Side-chain swaps in a minibinder against a DUF2185 domain-containing protein

A phenylalanine on a strand of the target, a DUF2185 domain-containing protein from Nitrospirota, was the only aromatic residue at the site approached by this 89-residue minibinder. Nonpolar strand residues and several acidic side chains accompanied it. All structures and binding outcomes below were estimated by computation, and none was measured.

Target sequence: MHTWQFKEDRNLAVFCLRSIVKAGAVSLYGSHDSEDGMWQFLDGTEPTEPNAMIISLGEVVDLDPTVVELAGLPPGWYTMRSSRNDEWVFRKTERAGA

Starting binder sequence: DEEEVKKAAQRLANHPPLKDLEEIKDLLELVYALVDSSNKEAKKLFEKVAELINKIIEEKFKDKKRVRLLLIGFRNLVKDYVEEKLKKQ

Backbone model:
């Protein structure tokens, strides 16, 4: 049983995908934006308008407790994994012109 | 749920490119009215929410994909909320 490790409250609104929230797709990508603080959780595909979804951070973790491991992801970083059973790999987001 | 929708609206209304728009205040008020409404009224109010989001996107952010996706993601949250509310009547 995982304790809540994020600095943010469970109620924090985050960007996600309807495929993850409603259709069982796996969170394979996460990011934490340095400019606006937004968290984003994706299934490895590019977001589209029909698939875009705002939900709470708590709901993302409830759907997949392994997402709690991203609590240490710094602003300006992203992470990826190949499947639910693979480890998260953290990388710094590269910025052009900054 | 109701609190999730309210919190998402507040965060969206404080998001940097959106917080300075007069339309975002109107959107927040519409969402609050929708959450407090009867099930009959919620569907009508959602149409107003969707129209305002589309107006904001077209007038201010048609070339700003990140902001557009946030607004659409919020619209999809509210749509799902209304659909769940109607199922429980």
């Amino acid at each position: 049983m995982h304790t809540w490790q994020f600095k943010e409250d469970r109620n924090l609104a985050v960007f996600c995908l309807r495929s993850i929230v409603k259709a069982g797709a796996v969170s394979l990508y996460g990011s934490h934006d340095s400019e606006d603080g937004m968290w984003q959780f994706l299934d490895g595909t590019e977001p589209t308008e029909p698939n875009a979804m705002i939900i709470s951070l708590g709901e993302v973790v409830d759907l997949d407790p392994t997402v709690v491991e991203l609590a240490g992801l710094p602003p300006g970083w992203y992470t990826m994994r190949s499947s639910r059973n693979d480890e998260w790999v953290f990388r710094k987001t590269e910025r052009a012109g900054a | 749920d109701e609190e999730e929708v309210k919190k998402a609206a507040q965060r969206l209304a404080n998001h940097p490119p959106l917080k300075d728009l007069e339309e975002i205040k109107d959107l927040l008020e519409l969402v609050y009215a929708l959450v407090d409404s009867s099930n009959k009224e919620a569907k009508k109010l959602f149409e107003k929410v969707a129209e305002l989001i589309n107006k904001i996107i077209e007038e201010k952010f048609k070339d700003k994909k990140r902001v557009r996706l946030l607004l659409i993601g919020f619209r999809n949250l509210v749509k799902d909320y209304v659909e769940e509310k109607l199922k429980k009547q």

In the starting model, the binder's helix 4 lay across the target's Phe15, Met53 and Ile54. Along that helix, Arg66 paired with target Asp33 and Asp36, and Asp80 with target Arg18 and Lys22. Helix 1 and the following loop added contacts near target Asn11, Met38 and Ser56. Each mutant carried one swap in the binder and was compared with the incumbent, the best design up to that point.

Mutant 1. Leu77→Phe replaced a helix 4 leucine that rested against target Met53 and Ile54. The variant was predicted to be a worse binder than the incumbent. Phenylalanine met the same residues, while binder Glu4 lost its contacts with target Ile55 and the Ser56 backbone. The rigid ring may have fitted less comfortably than leucine.

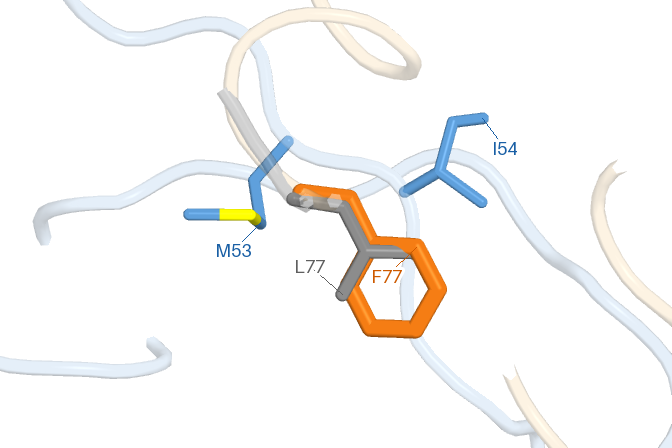
Leu77→Phe beside target Met53 and Ile54, with the old side chain in gray, the new one in orange and target residues in blue. Throughout, dashed lines are the polar contacts of just the one model drawn; a bond that most other predictions lack is treated as absent in the text.

Mutant 2. Leu69→Trp changed a helix 4 residue that touched target Phe15, Thr48 and Glu49. The computed outcome was a binder likely tighter than the incumbent, and the swap was carried forward. Tryptophan kept those partners and extended to target Pro47 and Ala52, and binder Arg11 gained a salt bridge with target Glu59. The broad indole ring probably covered nonpolar surface beyond leucine's reach.

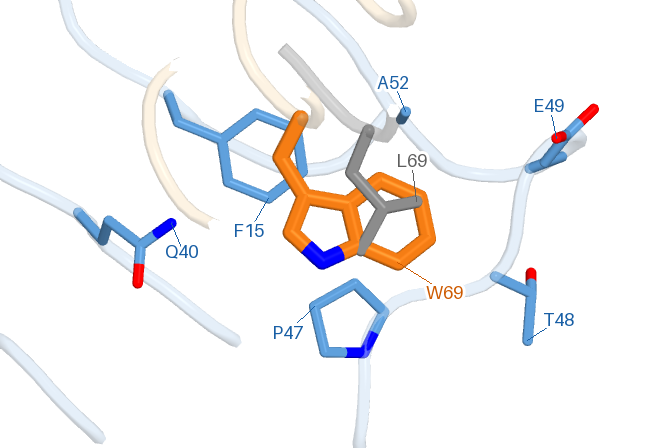
Leu69→Trp among target Phe15, Pro47, Thr48, Glu49 and Ala52.

Mutant 3. Asn76→Arg removed a helix 4 amide that hydrogen-bonded to the backbone of target Glu49 and Ala52. As a result, predicted affinity was neither gained nor lost, and the incumbent stayed. Arginine found no stable partner, but the binder shifted, and its Asn14 formed a backbone hydrogen bond with target Ala13. The new arrangement may have offset the missing bonds.

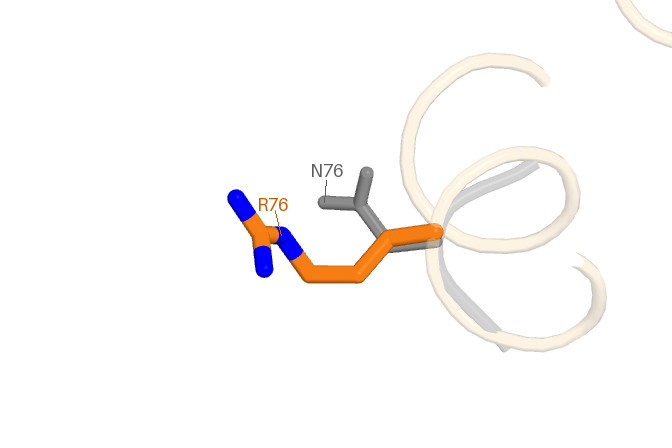
Asn76→Arg, with the old binder laid onto the new pose and no target residue near enough to be drawn.

Mutant 4. Leu70→Trp enlarged a helix 4 residue that, in the incumbent, sat among target Ala13, Val14, Phe15, Met38 and Ile54. Introduced into the binder, it compromised the predicted affinity. Tryptophan reached no additional residue, and binder Arg11 lost target Ser56 and Glu59. Leucine probably filled this space already, so extra bulk disturbed neighboring contacts.

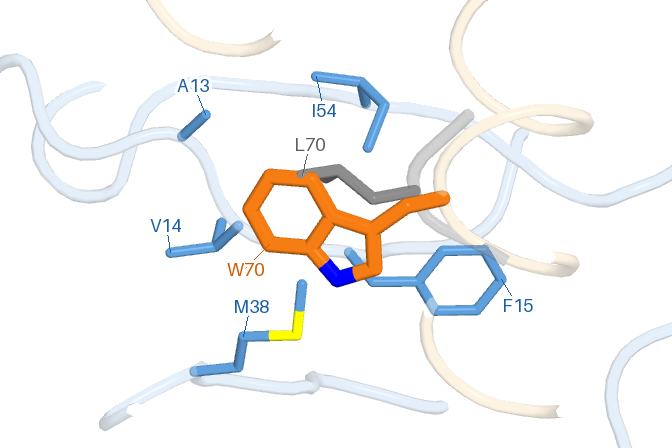
Leu70→Trp among target Ala13, Val14, Phe15, Met38 and Ile54.

Mutant 5. Pro17→Leu altered the loop after helix 1, where proline only grazed target Asp36. For modelled binding, the swap was strongly beneficial, and this mutant, which also carried Trp69, became the incumbent. Leucine settled against target Met38, binder His15 moved from Met38 to target Ala13, and binder Arg66 regained its salt bridge with target Asp36. Either the new nonpolar contact or release of proline's backbone constraint could have been responsible.

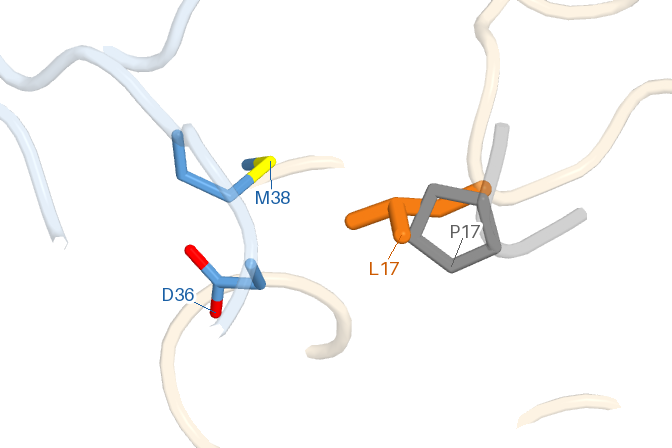
Pro17→Leu near target Asp36 and Met38.

Mutant 6. Arg75→Asn shortened and neutralized a helix 4 residue that formed a salt bridge with target Glu49. Versus the incumbent, the mutant was predicted to bind about equally well, and it was not adopted. Asparagine made no lasting target contact. The bridge apparently contributed little, as is common for ion pairs that compete with water.

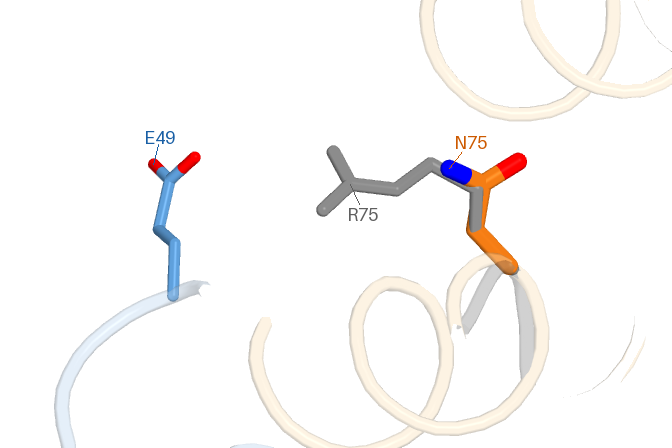
Arg75→Asn near target Glu49.

Mutant 7. Trp69→Val replaced the ring that spanned target Phe15, Pro47, Thr48, Glu49 and Ala52. The variant was predicted to be a far worse binder than the incumbent. Valine retained only Phe15, and binder Arg66 lost its bridge to target Asp36. The short side chain presumably left most of this patch uncovered, and its β-branching is also poorly suited to a helix.

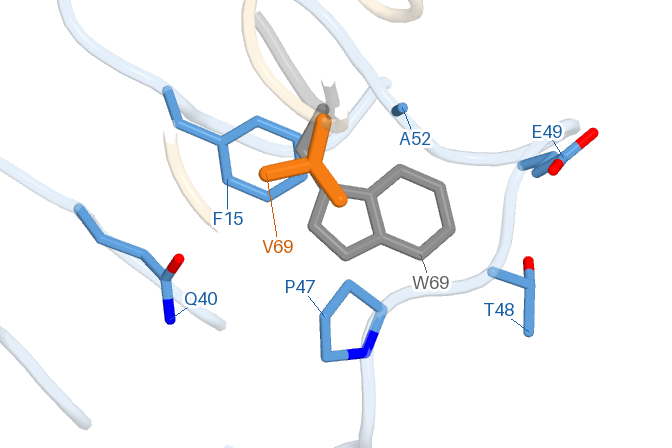
Trp69→Val with target Phe15, Pro47, Thr48, Glu49 and Ala52.

Mutant 8. Leu17→Ala trimmed the loop residue that leaned on target Met38. The computed outcome was a binder likely on par with the incumbent, so leucine was retained. Alanine only brushed target Asp36 and Met38, while binder His15 and Val67 came into contact with Met38. The earlier gain at this position therefore probably owed more to removing proline than to adding leucine's bulk.

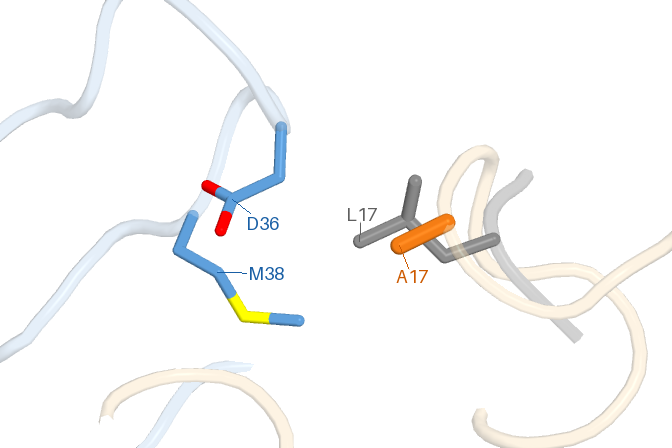
Leu17→Ala near target Asp36 and Met38.

Mutant 9. Asn76→Tyr put an aromatic ring in place of the amide bonded to the backbone of target Glu49 and Ala52. As a result, much predicted affinity was lost. Tyrosine lay against target Glu49 and Pro50 and made a backbone hydrogen bond with target Arg18, while binder Arg66 parted from target Asp36. Because arginine had been tolerated here, losing asparagine's bonds seemed an incomplete explanation; the stiff ring may also have hindered a compensating adjustment.

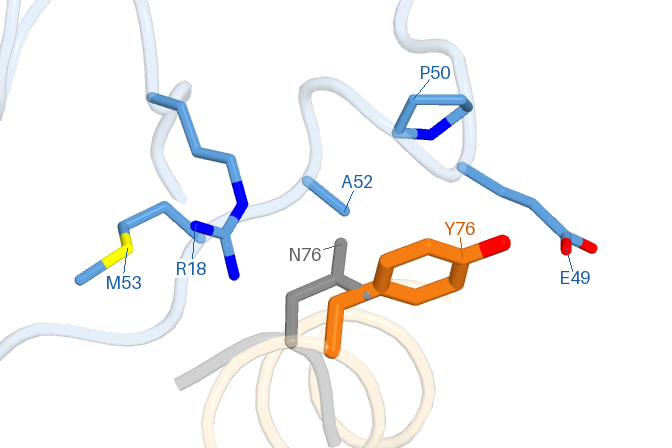
Asn76→Tyr among target Arg18, Glu49, Pro50, Ala52 and Met53.

Mutant 10. Leu12→Val shortened a helix 1 residue in only marginal contact with target Ala13 and Ile54. Introduced into the binder, it conserved the predicted affinity, and the incumbent stood. Valine was similarly peripheral. Binder His15 gained a hydrogen bond to the backbone of target Ala13, while binder Arg66 approached the like-charged target Arg95. A somewhat smaller nonpolar side chain appeared sufficient.

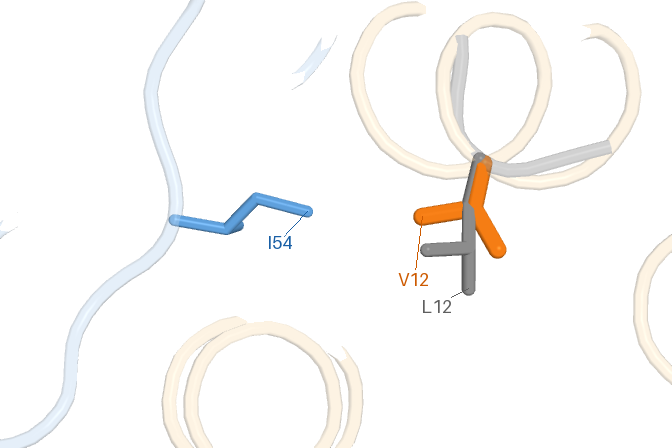
Leu12→Val near target Ile54.

Mutant 11. Gly73→Ile added a side chain where helix 4 passed close to target Ala52, Met53 and Ile54, touching them only lightly. For modelled binding, the swap was severely detrimental. The complex could no longer be placed with confidence, so no new contacts could be assigned. Glycine probably allowed a close approach of helix to strand that isoleucine obstructed.

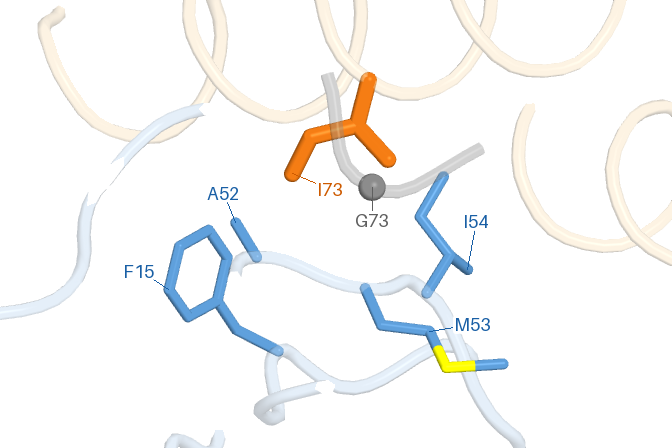
Gly73→Ile with target Phe15, Ala52, Met53 and Ile54.

Mutant 12. Leu12→Ala reduced to a methyl group the helix 1 side chain that skimmed target Ala13 and Ile54. Versus the incumbent, the mutant was predicted to bind much worse. Alanine kept the same faint contacts, and target Lys22 exchanged binder Glu4 for binder Glu84 as its salt-bridge partner. These changes did not explain so large a loss. Possibly leucine and valine supported the binder's own packing in a way that alanine could not.

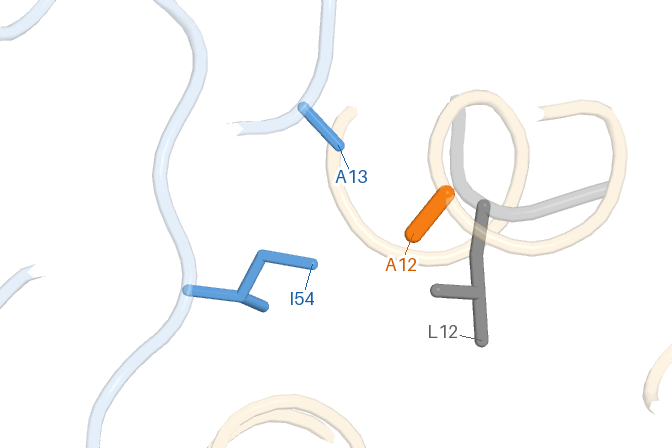
Leu12→Ala near target Ala13 and Ile54.

Mutant 13. Arg75→Gln exchanged the helix 4 partner of target Glu49 for a long, neutral amide. The variant was predicted to be as good a binder as the incumbent, which was kept. Like asparagine, glutamine held no persistent target contact, again suggesting that the salt bridge was dispensable.

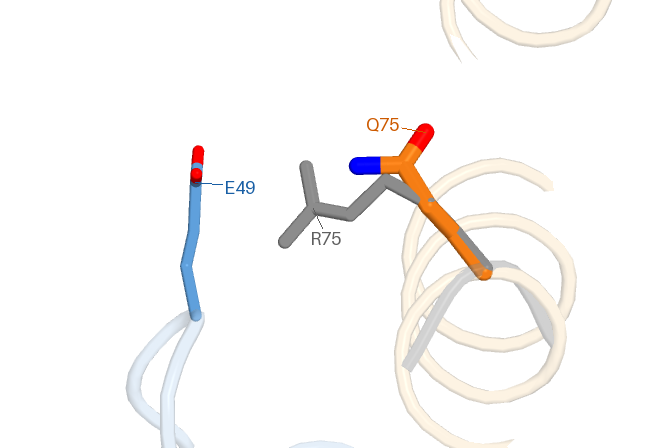
Arg75→Gln near target Glu49.

Mutant 14. Leu77→Trp placed a two-ring side chain where leucine met target Met53 and Ile54. The computed outcome was a binder likely far looser than the incumbent. Tryptophan gained no new partner, while binder Leu70 lost target Ala13 and binder Glu4 lost its bridge to target Lys22. Together with the phenylalanine result, this suggested too little room for an aromatic ring.

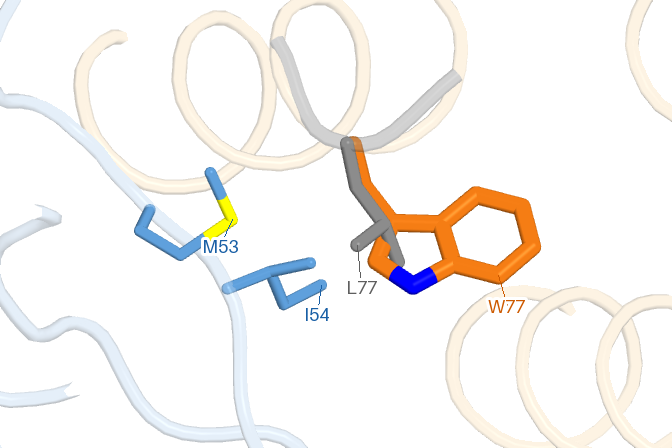
Leu77→Trp beside target Met53 and Ile54.

Mutant 15. Arg11→Glu reversed the charge of a helix 1 residue that hydrogen-bonded to target Asn11, touched target Ser56 and paired with target Glu59. As a result, predicted affinity was neither gained nor lost, and arginine stayed. Glutamate touched only Asn11, but binder Lys7 took over the bridge to Glu59. This nearby positive charge probably compensated for the reversal.

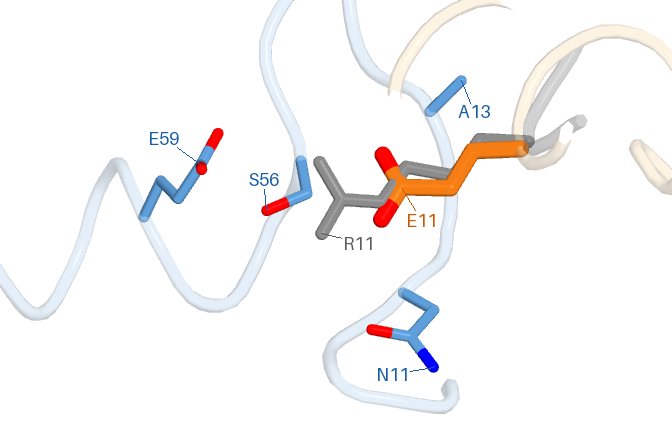
Arg11→Glu with target Asn11, Ala13, Ser56 and Glu59.

Mutant 16. Arg75→Lys kept a positive charge at the helix 4 position paired with target Glu49. Introduced into the binder, it conserved the predicted affinity and did not displace the incumbent. Lysine failed to sustain the bridge despite its charge. With asparagine and glutamine also tolerated, this position appeared to matter little.

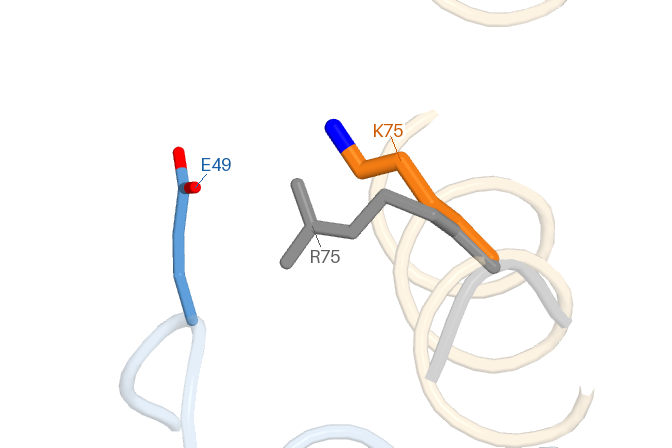
Arg75→Lys near target Glu49.

Mutant 17. Trp69→Phe substituted a smaller aromatic for the indole lying on target Phe15, Pro47, Thr48, Glu49 and Ala52. For modelled binding, the swap was detrimental. Phenylalanine kept all of these except Ala52, and binder Leu70 lost touch with target Phe15. Aromatic character alone was apparently insufficient, and the shorter reach may have loosened the adjacent packing.

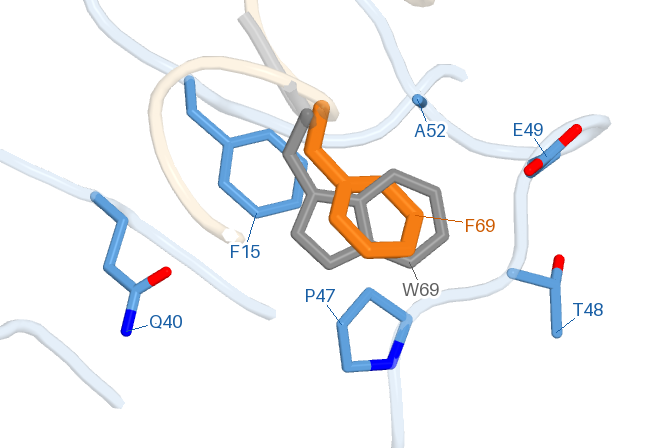
Trp69→Phe among target Phe15, Pro47, Thr48, Glu49 and Ala52.

Mutant 18. Trp69→Arg placed a long, charged side chain where the indole covered target Phe15 and the stretch from Pro47 to Ala52. Versus the incumbent, the mutant was predicted to bind about equally well, so tryptophan remained. Arginine still lay against Phe15 and Pro47, and it added a hydrogen bond to target Gln40 and a salt bridge with target Glu46. These polar bonds probably made up for reduced packing, an option unavailable to leucine, valine or phenylalanine.

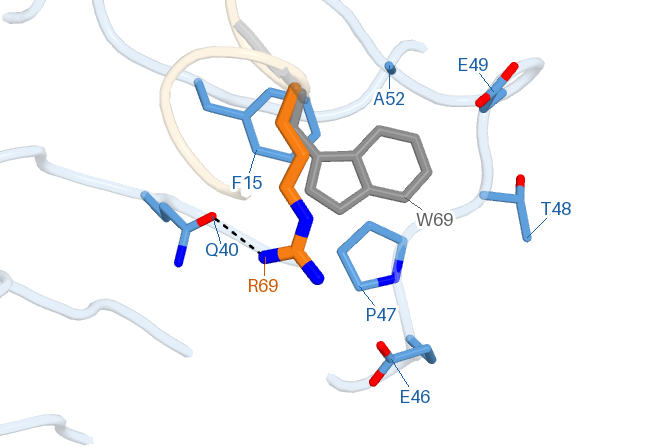
Trp69→Arg with target Phe15, Gln40, Glu46 and Pro47.

Mutant 19. Leu70→Ile changed the branching, but not the size, of the residue nestled among target Ala13, Val14, Phe15, Met38 and Ile54. The variant was predicted to be a worse binder than the incumbent. Isoleucine lost Ala13 and Ile54, and binder Leu17 no longer reached target Met38. With tryptophan also disfavored, this spot seemed to select for shape as well as nonpolar character.

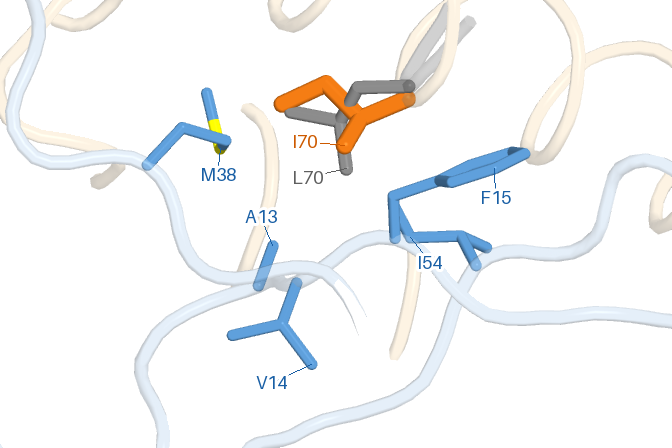
Leu70→Ile among target Ala13, Val14, Phe15, Met38 and Ile54.

The best design overall was mutant 5, which combined Leu69→Trp and Pro17→Leu. It was predicted to bind far better than the starting design, and its interface was modelled with confidence.

Final binder sequence: DEEEVKKAAQRLANHPLLKDLEEIKDLLELVYALVDSSNKEAKKLFEKVAELINKIIEEKFKDKKRVRWLLIGFRNLVKDYVEEKLKKQ

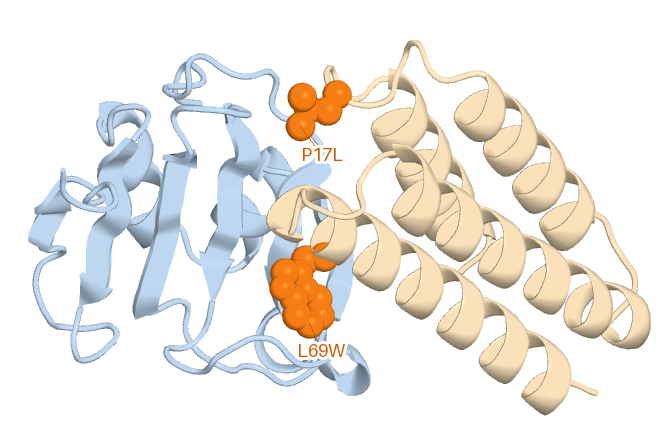
The final complex, with the target in pale blue, the binder in pale orange and the side chains that differ from the start as orange spheres.

The predictions favored a binder whose helix 4 fitted closely over the target's Phe15 and the strand from Ala52 to Ile54. Binder position 69 needed a long side chain, either tryptophan for broad packing or arginine for packing with polar bonds; leucine, phenylalanine and valine fell short. Leucine was preferred at binder positions 70 and 77, where aromatic bulk was penalized, as was isoleucine at 70. Glycine at 73 appeared to provide necessary clearance, although only isoleucine was tried against it. At 76, asparagine supplied bonds to the target backbone, arginine was tolerated with a shifted pose, and tyrosine was to be avoided.

Elsewhere in the binder, the predictions favored leucine or alanine over proline at loop position 17, and leucine or valine over alanine at position 12. The salt bridges of Arg11 and Arg75 were individually expendable, while those of Arg66 and Asp80 were present in the final model but never tested by a swap at those positions.